# Side-chain replacements in a nanobody designed against a predicted acetyltransferase

The starting design was a 122-residue nanobody (VHH), modelled with all three CDR loops against strands and adjoining loops of its target, a predicted acetyltransferase.

Target sequence: MSHDGSAMNEAPAAPTVIRNDERNRYELKDGDELAGFAVFELSEGGRIAFTHTQIDKAFRGRGFGDIIASESLADAARRGETIVPLCPFIASYLKDHEVPGGVIDWPDESDAQESATTGESAG

Starting design: QVQLVESGGGVVQAGGSLRLSCAASGSLDNILRLAWYRQAPGNVRRLVAAIIVGGGYTNYEDSVRGRFTISRDNAENTVSLQMNSLKPEDTAIYYCNVLQEQEGEIGLEESWGQGTQVTVSS

Co-folded model of the target and the binder:
């Protein structure tokens, strides 16, 4: 079998996570390839709302979702930003993981109920 | 390839109300967020209100919470911003915004309206 550990030492480096303020997202890159991103919106008072997280299908199953969540949330915390988890993936991540030094402003159930009662038909 | 048509901007006295409307048409699949932004003179464009489709949450700038209400009419593909108790500091160009997941490959499509002026006089 061709399982040779020596040759595997040239495998791609671990993915990197960088913040792209021009596109309002953290980007996860595997080498030169964009493998995923976490979209955010900045607001007054130093708040950063995470609204959507996407990992390319070609890169799924490699733990990249947890990496982009952990790295982006840690970076936001280091910047002193208050994290607002509006994306289901980031919200789920934060229920199982702590962000050292991070301040989390959880969305309130009244905000969710308010959205659900407006713009929908009765029935 | 989403087209956004805004209406409802204008001049109103402080304490008054105004309702902005944004009609969305075109390829409306995979919507992730529907939002209103505003840009006051000399400032950057900032989020006012958003509906996060995947989570079912609304997100409001603190200065408008309790006064503004974002809503969506799925049957009419319309996003509205009801603005009550308006203040002079609410004067700005208001922009409708839609964020969608791209088809076929990783990426996002962001669409903007042309903006509508809201002026609140004292």
């Amino acid at each position: 079998m061709s399982h040779d550990g020596s040759a595997m030492n040239e495998a791609p480096a671990a993915p990197t996570v960088i913040r792209n303020d021009e596109r309002n997202r953290y980007e996860l890159k595997d080498g030169d390839e964009l493998a995923g991103f976490a979209v955010f919106e900045l607001s007054e008072g130093g708040r950063i709302a995470f609204t959507h997280t996407q990992i390319d299908k070609a890169f799924r199953g490699r733990g990249f979702g947890d990496i982009i969540a952990s790295e982006s949330l840690a970076d936001a915390a280091r910047r002193g930003e208050t994290i607002v988890p509006l994306c289901p993936f980031i919200a789920s991540y934060l229920k199982d993981h702590e962000v050292p030094g991070g301040v989390i402003d959880w969305p309130d159930e009244s905000d969710a109920q308010e959205s659900a009662t407006t713009g929908e038909s009765a029935g | 390839q989403v087209q956004l048509v805004e209406s409802g901007g204008g001049v109103v006295q402080a304490g008054g109300s105004l309702r902005l409307s944004c009609a969305a048409s075109g390829s409306l699949d995979n919507i992730l967020r529907l939002a209103w932004y505003r840009q006051a003179p000399g400032n950057v464009r900032r989020l006012v209100a958003a509906i996060i489709v995947g989570g079912g949450y609304t997100n409001y700038e603190d200065s408008v919470r309790g006064r503004f209400t974002i809503s969506r009419d799925n049957a009419e593909n319309t996003v509205s911003l009801q603005m009550n108790s308006l203040k002079p500091e609410d004067t700005a160009i208001y922009y409708c915004n839609v964020l969608q997941e791209q088809e076929g490959e990783i990426g996002l499509e962001e669409s903007w309206g042309q903006g509508t002026q809201v002026t609140v006089s004292s």

Residues are numbered sequentially along each chain, not by an antibody scheme. All structures and effects described here were computed, and none was verified by measurement.

In CDR1, Leu32 rested on target His52, and Arg33 formed a salt bridge with target Glu41, which also accepted a hydrogen bond from framework Tyr37. In CDR2, Ile52 and Asn59 met target Leu86, while Tyr57 and Thr58 lay along the target's C-terminal stretch. In CDR3, Ile106 and Leu108 covered target Phe37, and Glu101 and the Gly107 backbone hydrogen-bonded to target Gln54. Each round made replacements in the working design, meaning the best binder up to that point.

1. Tyr57→Leu improved predicted affinity over the starting design. The tyrosine had lain against target Pro107 and Ala112, whereas the leucine touched target Leu86, Pro107 and Asp111. A branched aliphatic side chain probably suited the nonpolar surface offered by the target's leucine and proline. This variant became the working design.

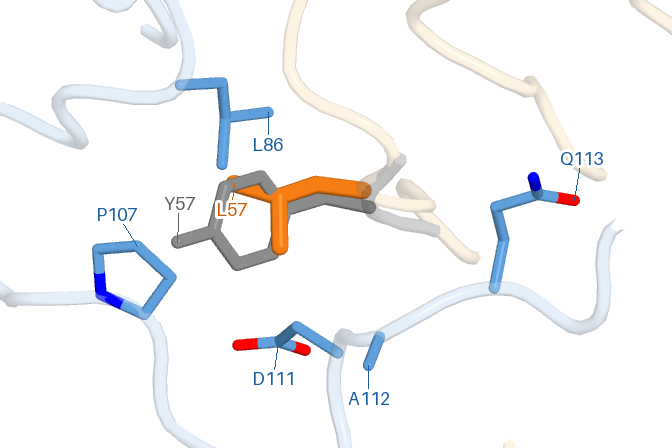
Tyr57→Leu near target Leu86, Pro107, Asp111 and Ala112, with the old side chain in gray, the new one in orange and target residues in blue. Dashes in these pictures mark polar contacts in a single prediction; a bond that most other predictions lack is treated as absent in the text.

2. With Gly55→Thr + Ile106→Leu, the complex was predicted to be about as stable as before. In CDR2, Gly55 had only grazed target Leu86 and Pro88, and the threonine settled against that proline as the pose shifted. Leu106 kept the isoleucine's contacts with target Leu34, Gly36, Phe37, Gln54 and Asp56, consistent with their similar size and hydrophobicity. Neither replacement was kept.

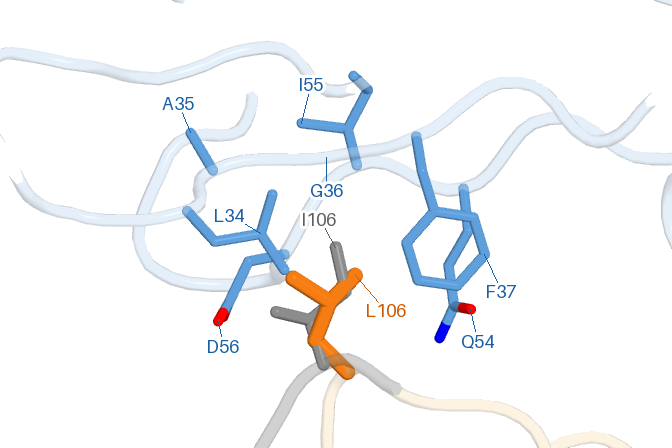
Ile106→Leu beside target Leu34, Gly36, Phe37, Gln54 and Asp56.

3. The computed outcome of Gly55→Tyr was a large loss of binding to the target. The variant could not be placed reliably, so its contacts were unknown. A bulky ring may have been hard to accommodate near target Leu86 and Pro88 in this version of the binder. The working design was unchanged.

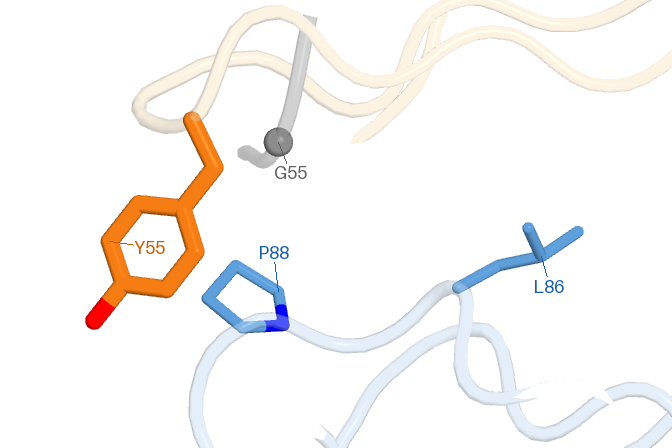
Gly55→Tyr with target Leu86 and Pro88.

4. The Ile51→Pro + Gly55→Asn variant's affinity was estimated to be far lower than that of the working design. Ile51 in CDR2 had leaned on target Gln113, and the variant had no dependable pose. Proline removes a backbone hydrogen-bond donor, and replacing glycine restricts backbone angles, so either change could have distorted the loop. Both were dropped.

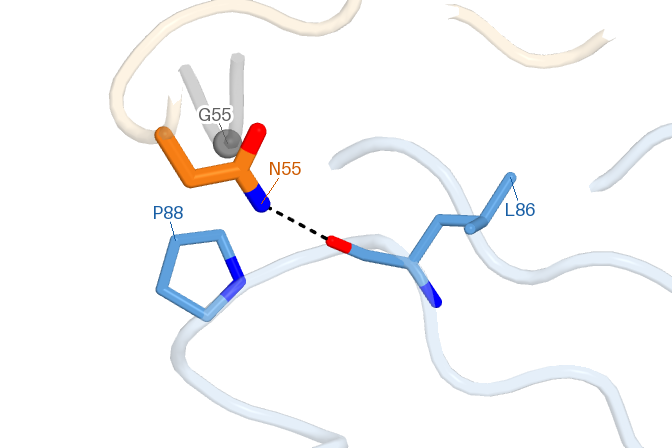
Gly55→Asn next to target Leu86 and Pro88.

5. Our calculations indicated that Leu57→Trp + Thr58→Tyr strongly favored complex formation. Trp57 kept the leucine's contacts with target Leu86, Pro107 and Asp111, and added contact with target Ala112 and a backbone hydrogen bond to target Gln113. Tyr58 preserved the main-chain pairing with target Asp111, gave up the threonine's other hydrogen bond to it, and lay against target Ala112 and Gln113. Binder Ile52 left target Leu86 but also gained a backbone bond to target Gln113. Broader aromatic surfaces and added backbone bonding plausibly secured CDR2, although this round did not separate the two replacements. Both were carried forward.

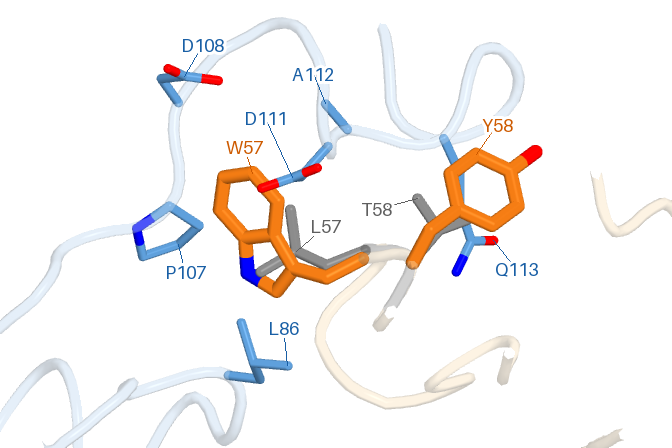
Leu57→Trp + Thr58→Tyr among target Leu86, Pro107, Asp111, Ala112 and Gln113.

6. Asn59→Ser + Leu108→Asn sharply diminished predicted affinity versus the working design. Binder Asn59 had touched target Leu86, and binder Leu108 had covered target Phe37, but no trustworthy arrangement emerged for the variant. A polar amide would be a poor substitute for leucine against a phenyl ring, though the shorter side chain at position 59 may also have contributed. The pair was discarded.

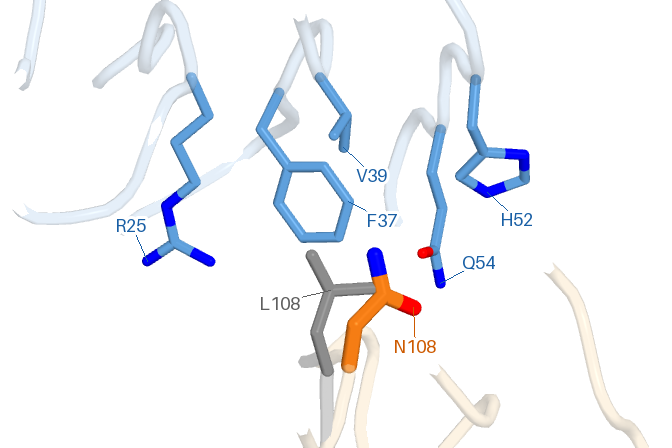
Leu108→Asn, with the variant laid onto the earlier design's pose, near target Phe37, Val39, His52 and Gln54.

7. Once the binder acquired Gly56→Ser + Gly107→Ala, the modelled complex was much less stable. Binder Gly56 had paired its backbone with that of target Gln113, whereas the serine made no lasting contact. Binder Gly107 had brushed target Phe37 and Gln54, the alanine brushed only the former, and neighboring Ile106 lost target Leu34. One or both loops may have needed glycine's small size or flexibility. Both glycines stayed.

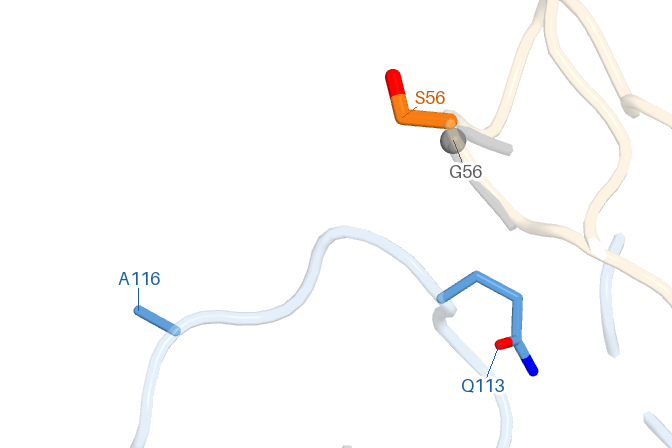
Gly56→Ser with target Gln113 and Ala116.

8. The predicted outcome of Ile52→Val + Ile106→Leu was no real change in binding. Val52 retained contact with target Thr51 and the backbone bond to target Gln113, and also reached target Leu86. Leu106 added target Ala35 to the isoleucine's partners, and binder Asn59 took over from binder Tyr37 in hydrogen-bonding to target Glu41. Both sites appeared to tolerate conservative aliphatic exchanges, but the working design stood.

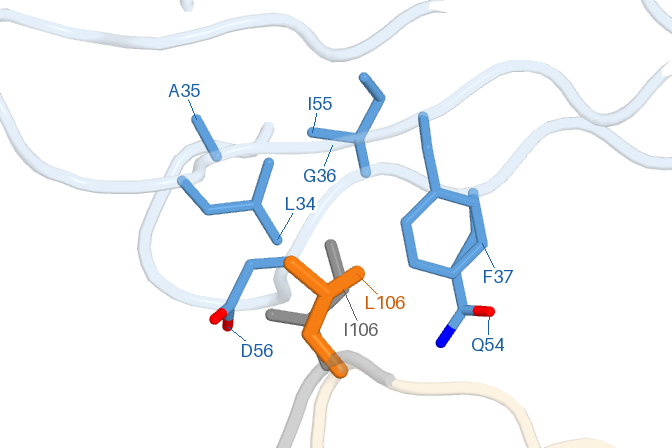
Ile106→Leu against target Leu34, Ala35, Gly36, Phe37 and Gln54.

9. Affinity for the Ile51→Asn + Ile52→Leu variant was estimated to be well below that of the working design. Asn51 lost the isoleucine's faint contact with target Gln113. Leu52 met target Leu86 instead of Thr51 and lacked the backbone bond to target Gln113. The pose shifted, binder Gly56 lost its own bond to that glutamine, and binder Arg33 and Leu47 no longer pressed on target Glu41. Such widespread losses suggested that CDR2 was seated differently, and the variant was set aside.

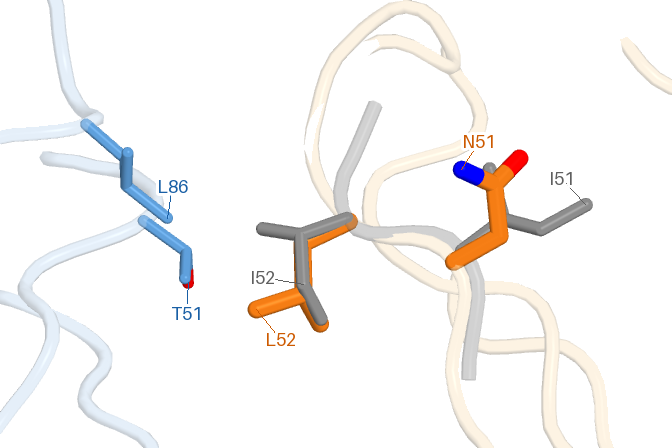
Ile51→Asn + Ile52→Leu, with the old binder laid onto the new pose, near target Thr51 and Leu86.

10. Calculations indicated that Gly56→Asp + Asn59→Ser strongly disfavored complex formation. Neither new residue held a steady contact. Backbone bonds from binder positions 52, 56 and 57 to target Gln113 disappeared, as did that from binder Tyr58 to target Asp111. A bond gained between binder Gly107 and target Gln54 did not compensate. As in round 7, losing Gly56 may have disturbed the backbone pairing, but Asn59→Ser had also featured in a loss in round 6. Neither was adopted.

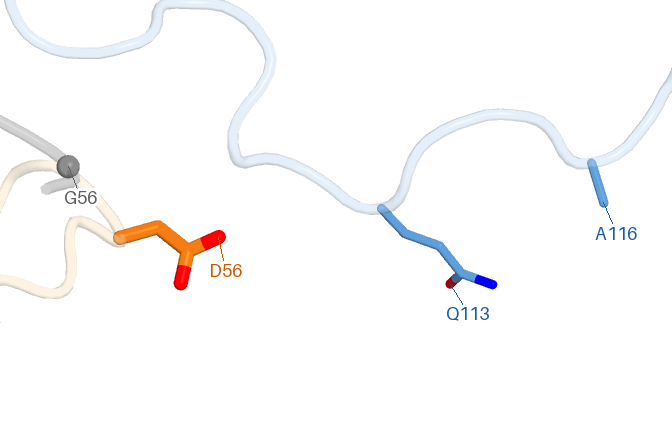
Gly56→Asp near target Gln113 and Ala116.

11. Glu101→Met + Ile106→Glu roughly retained the working design's predicted affinity. Met101 still touched target Gln54, without the glutamate's hydrogen bond. Glu106 left the patch around target Phe37 and formed salt bridges with target Arg23 and Arg25, plus a backbone bond to the latter. The hydrogen bond to target Glu41 again passed from binder Tyr37 to Asn59. New charge pairing may have offset the lost interactions. The working design remained as it was.

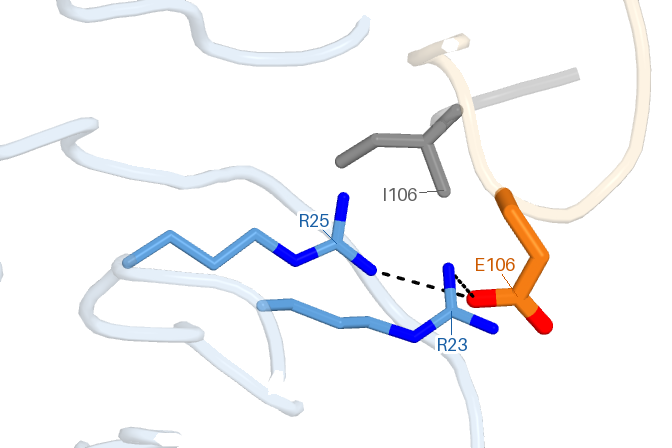
Ile106→Glu, with the old binder laid onto the new pose, beside target Arg23 and Arg25.

12. With Trp57→His, the complex was expected to be less stable. Histidine still reached target Leu86 and Pro107, but lost target Asp111, Ala112 and the backbone bond to target Gln113. Binder Ile52 also lost its bond to that glutamine, and binder Ile106 drew away from target Leu34. This single replacement suggested that the large indole spanned the site better than a smaller, more polar ring. Trp57 was retained.

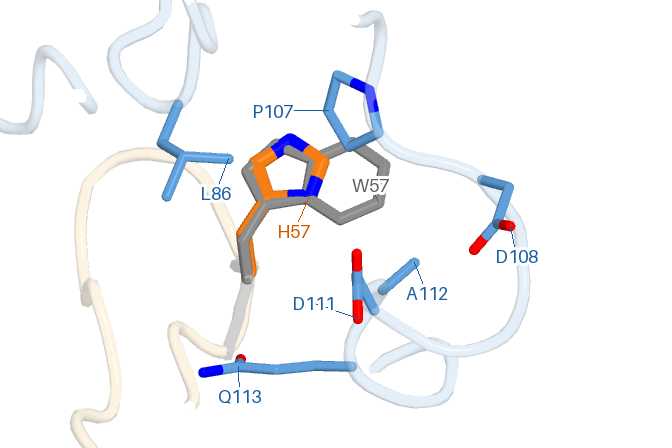
Trp57→His among target Leu86, Pro107, Asp111, Ala112 and Gln113.

13. The modelled outcome of Gly55→Leu + Asn59→Gly was a large loss of binding. The nanobody took a different pose, with Leu55 against target Ala91 and Lys95 instead of near target Leu86 and Pro88. Binder Asn59 had rested on target Leu86, while the glycine only skimmed it and target Pro107. The new contacts apparently could not make up for the earlier arrangement, and the pair was rejected.

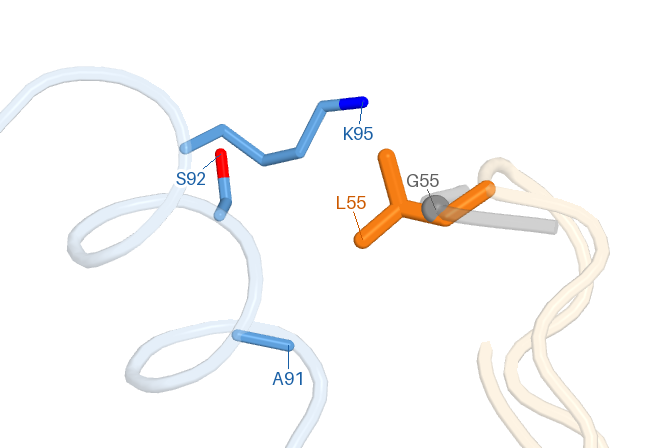
Gly55→Leu, with the old binder laid onto the new pose, near target Ala91, Ser92 and Lys95.

14. The Arg33→Leu + Gly55→Ile variant's affinity was estimated to be much lower than that of the working design. No reliable pose was found. Leucine could not reproduce the salt bridge from binder Arg33 to target Glu41, and a β-branched residue at position 55 may have strained CDR2. Their effects could not be separated, and neither was kept.

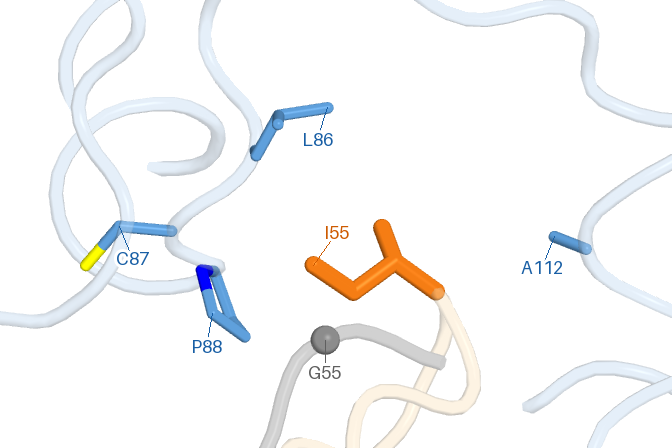
Gly55→Ile with target Leu86, Cys87, Pro88 and Ala112.

15. Our calculations indicated that Gly55→Tyr + Ile106→Phe favored complex formation. Tyr55 rested on target Leu86, which the glycine had hardly reached, and Phe106 added target Ala35 and Ile55 to the isoleucine's contacts. The pose shifted, bringing binder Ile52 and Trp57 onto target Glu41 and the tryptophan also onto target Ser43. Framework Tyr37 and Leu47 lost their interactions with that glutamate, and binder Ile52 lost its bond to target Gln113. Because Gly55→Tyr alone had fared badly in round 3, its acceptance here probably depended on Phe106, on the Trp57 and Tyr58 acquired since, or on both. This variant became the working design.

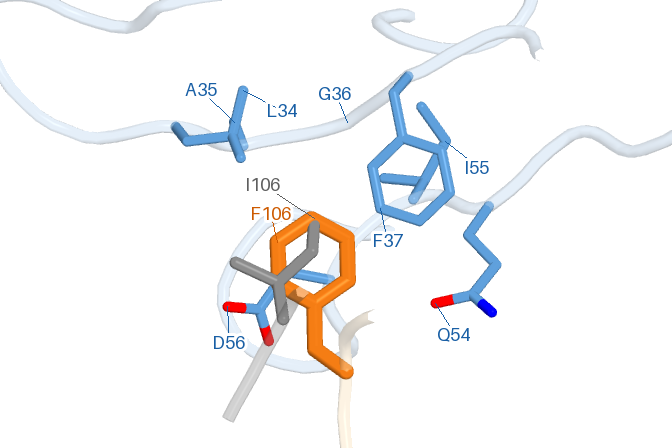
Ile106→Phe against target Leu34, Ala35, Gly36, Phe37, Gln54, Ile55 and Asp56.

16. Tyr55→Asn greatly diminished predicted affinity versus the working design. Asparagine still touched target Leu86, so that contact alone did not explain the loss, though a small amide would probably cover a leucine less well than a ring. The pose also shifted, giving binder Glu101 a hydrogen bond to target His52 but placing binder Asp62 near the like-charged target Glu44. Tyr55 stayed.

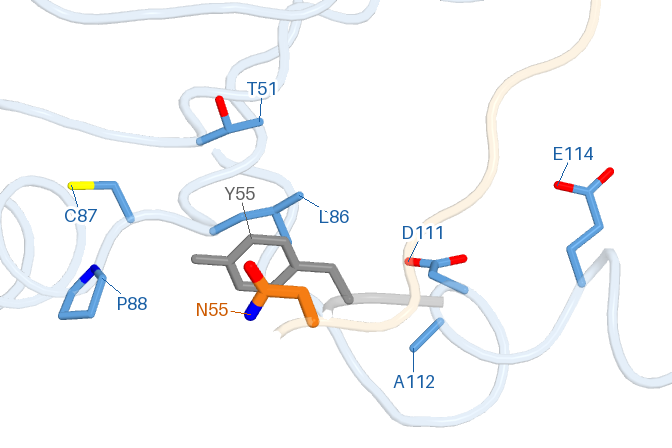
Tyr55→Asn near target Thr51, Leu86, Cys87 and Pro88.

17. With Glu101→Tyr + Gly107→Pro in the binder, the complex was predicted to be far less stable. Tyr101 lay on target His52, as the glutamate had. Pro107 lost the glycine's backbone hydrogen bond to target Gln54 and found no steady partner. The pose shifted, and binder Asn59 no longer rested on target Glu41. Proline's rigid ring and missing amide hydrogen offered a likely explanation, although it was not tested alone. Neither replacement was adopted.

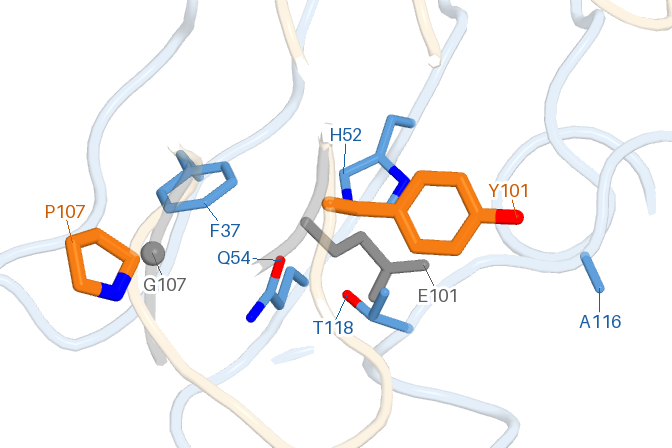
Glu101→Tyr + Gly107→Pro with target Phe37, His52 and Gln54.

The best design overall came from round 15 and was predicted to bind far better than the start, with a confidently modelled interface. It differed from the start by Gly55→Tyr + Tyr57→Trp + Thr58→Tyr + Ile106→Phe.

Final design: QVQLVESGGGVVQAGGSLRLSCAASGSLDNILRLAWYRQAPGNVRRLVAAIIVGYGWYNYEDSVRGRFTISRDNAENTVSLQMNSLKPEDTAIYYCNVLQEQEGEFGLEESWGQGTQVTVSS

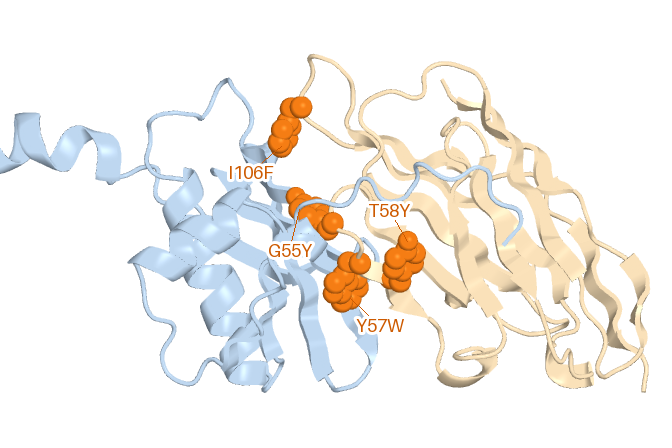
The whole final complex, with the target in pale blue, the binder in pale orange and the side chains that differ from the start as orange spheres.

The predictions favored large aromatic side chains on two patches of the target. In CDR2, Trp57 spanned target Glu41, Ser43, Ala49 and Leu86, and Tyr55 also covered that leucine, though it succeeded only alongside the other replacements. Binder Tyr58 had no notable contact in the final pose, and its own contribution remained unknown. In CDR3, Phe106 lay across target Leu34 to Phe37 and Gln54 to Asp56, with binder Leu108 also on the target's phenyl ring. Position 106 seemed permissive, since variants carrying leucine or glutamate there scored about even with isoleucine.

Around these patches, the favored design paired binder Arg33 with target Glu41 and binder Arg65 with target Glu44. It kept an aliphatic side chain at binder position 52 against target Thr51, and binder Leu32 and Glu101 against target His52. Hydrogen bonds joined binder Asn59 to target Glu41 and the backbone of target Leu42, and the backbone of binder Gly107 to target Gln54.

The predictions argued against smaller, more polar substitutes for binder Tyr55 and Trp57. On the weaker evidence of paired replacements, they also disfavored replacing the binder's Gly56 or Gly107, shortening its Asn59, removing the charge of its Arg33, or giving up the hydrophobic side chains of its Ile51 and Leu108.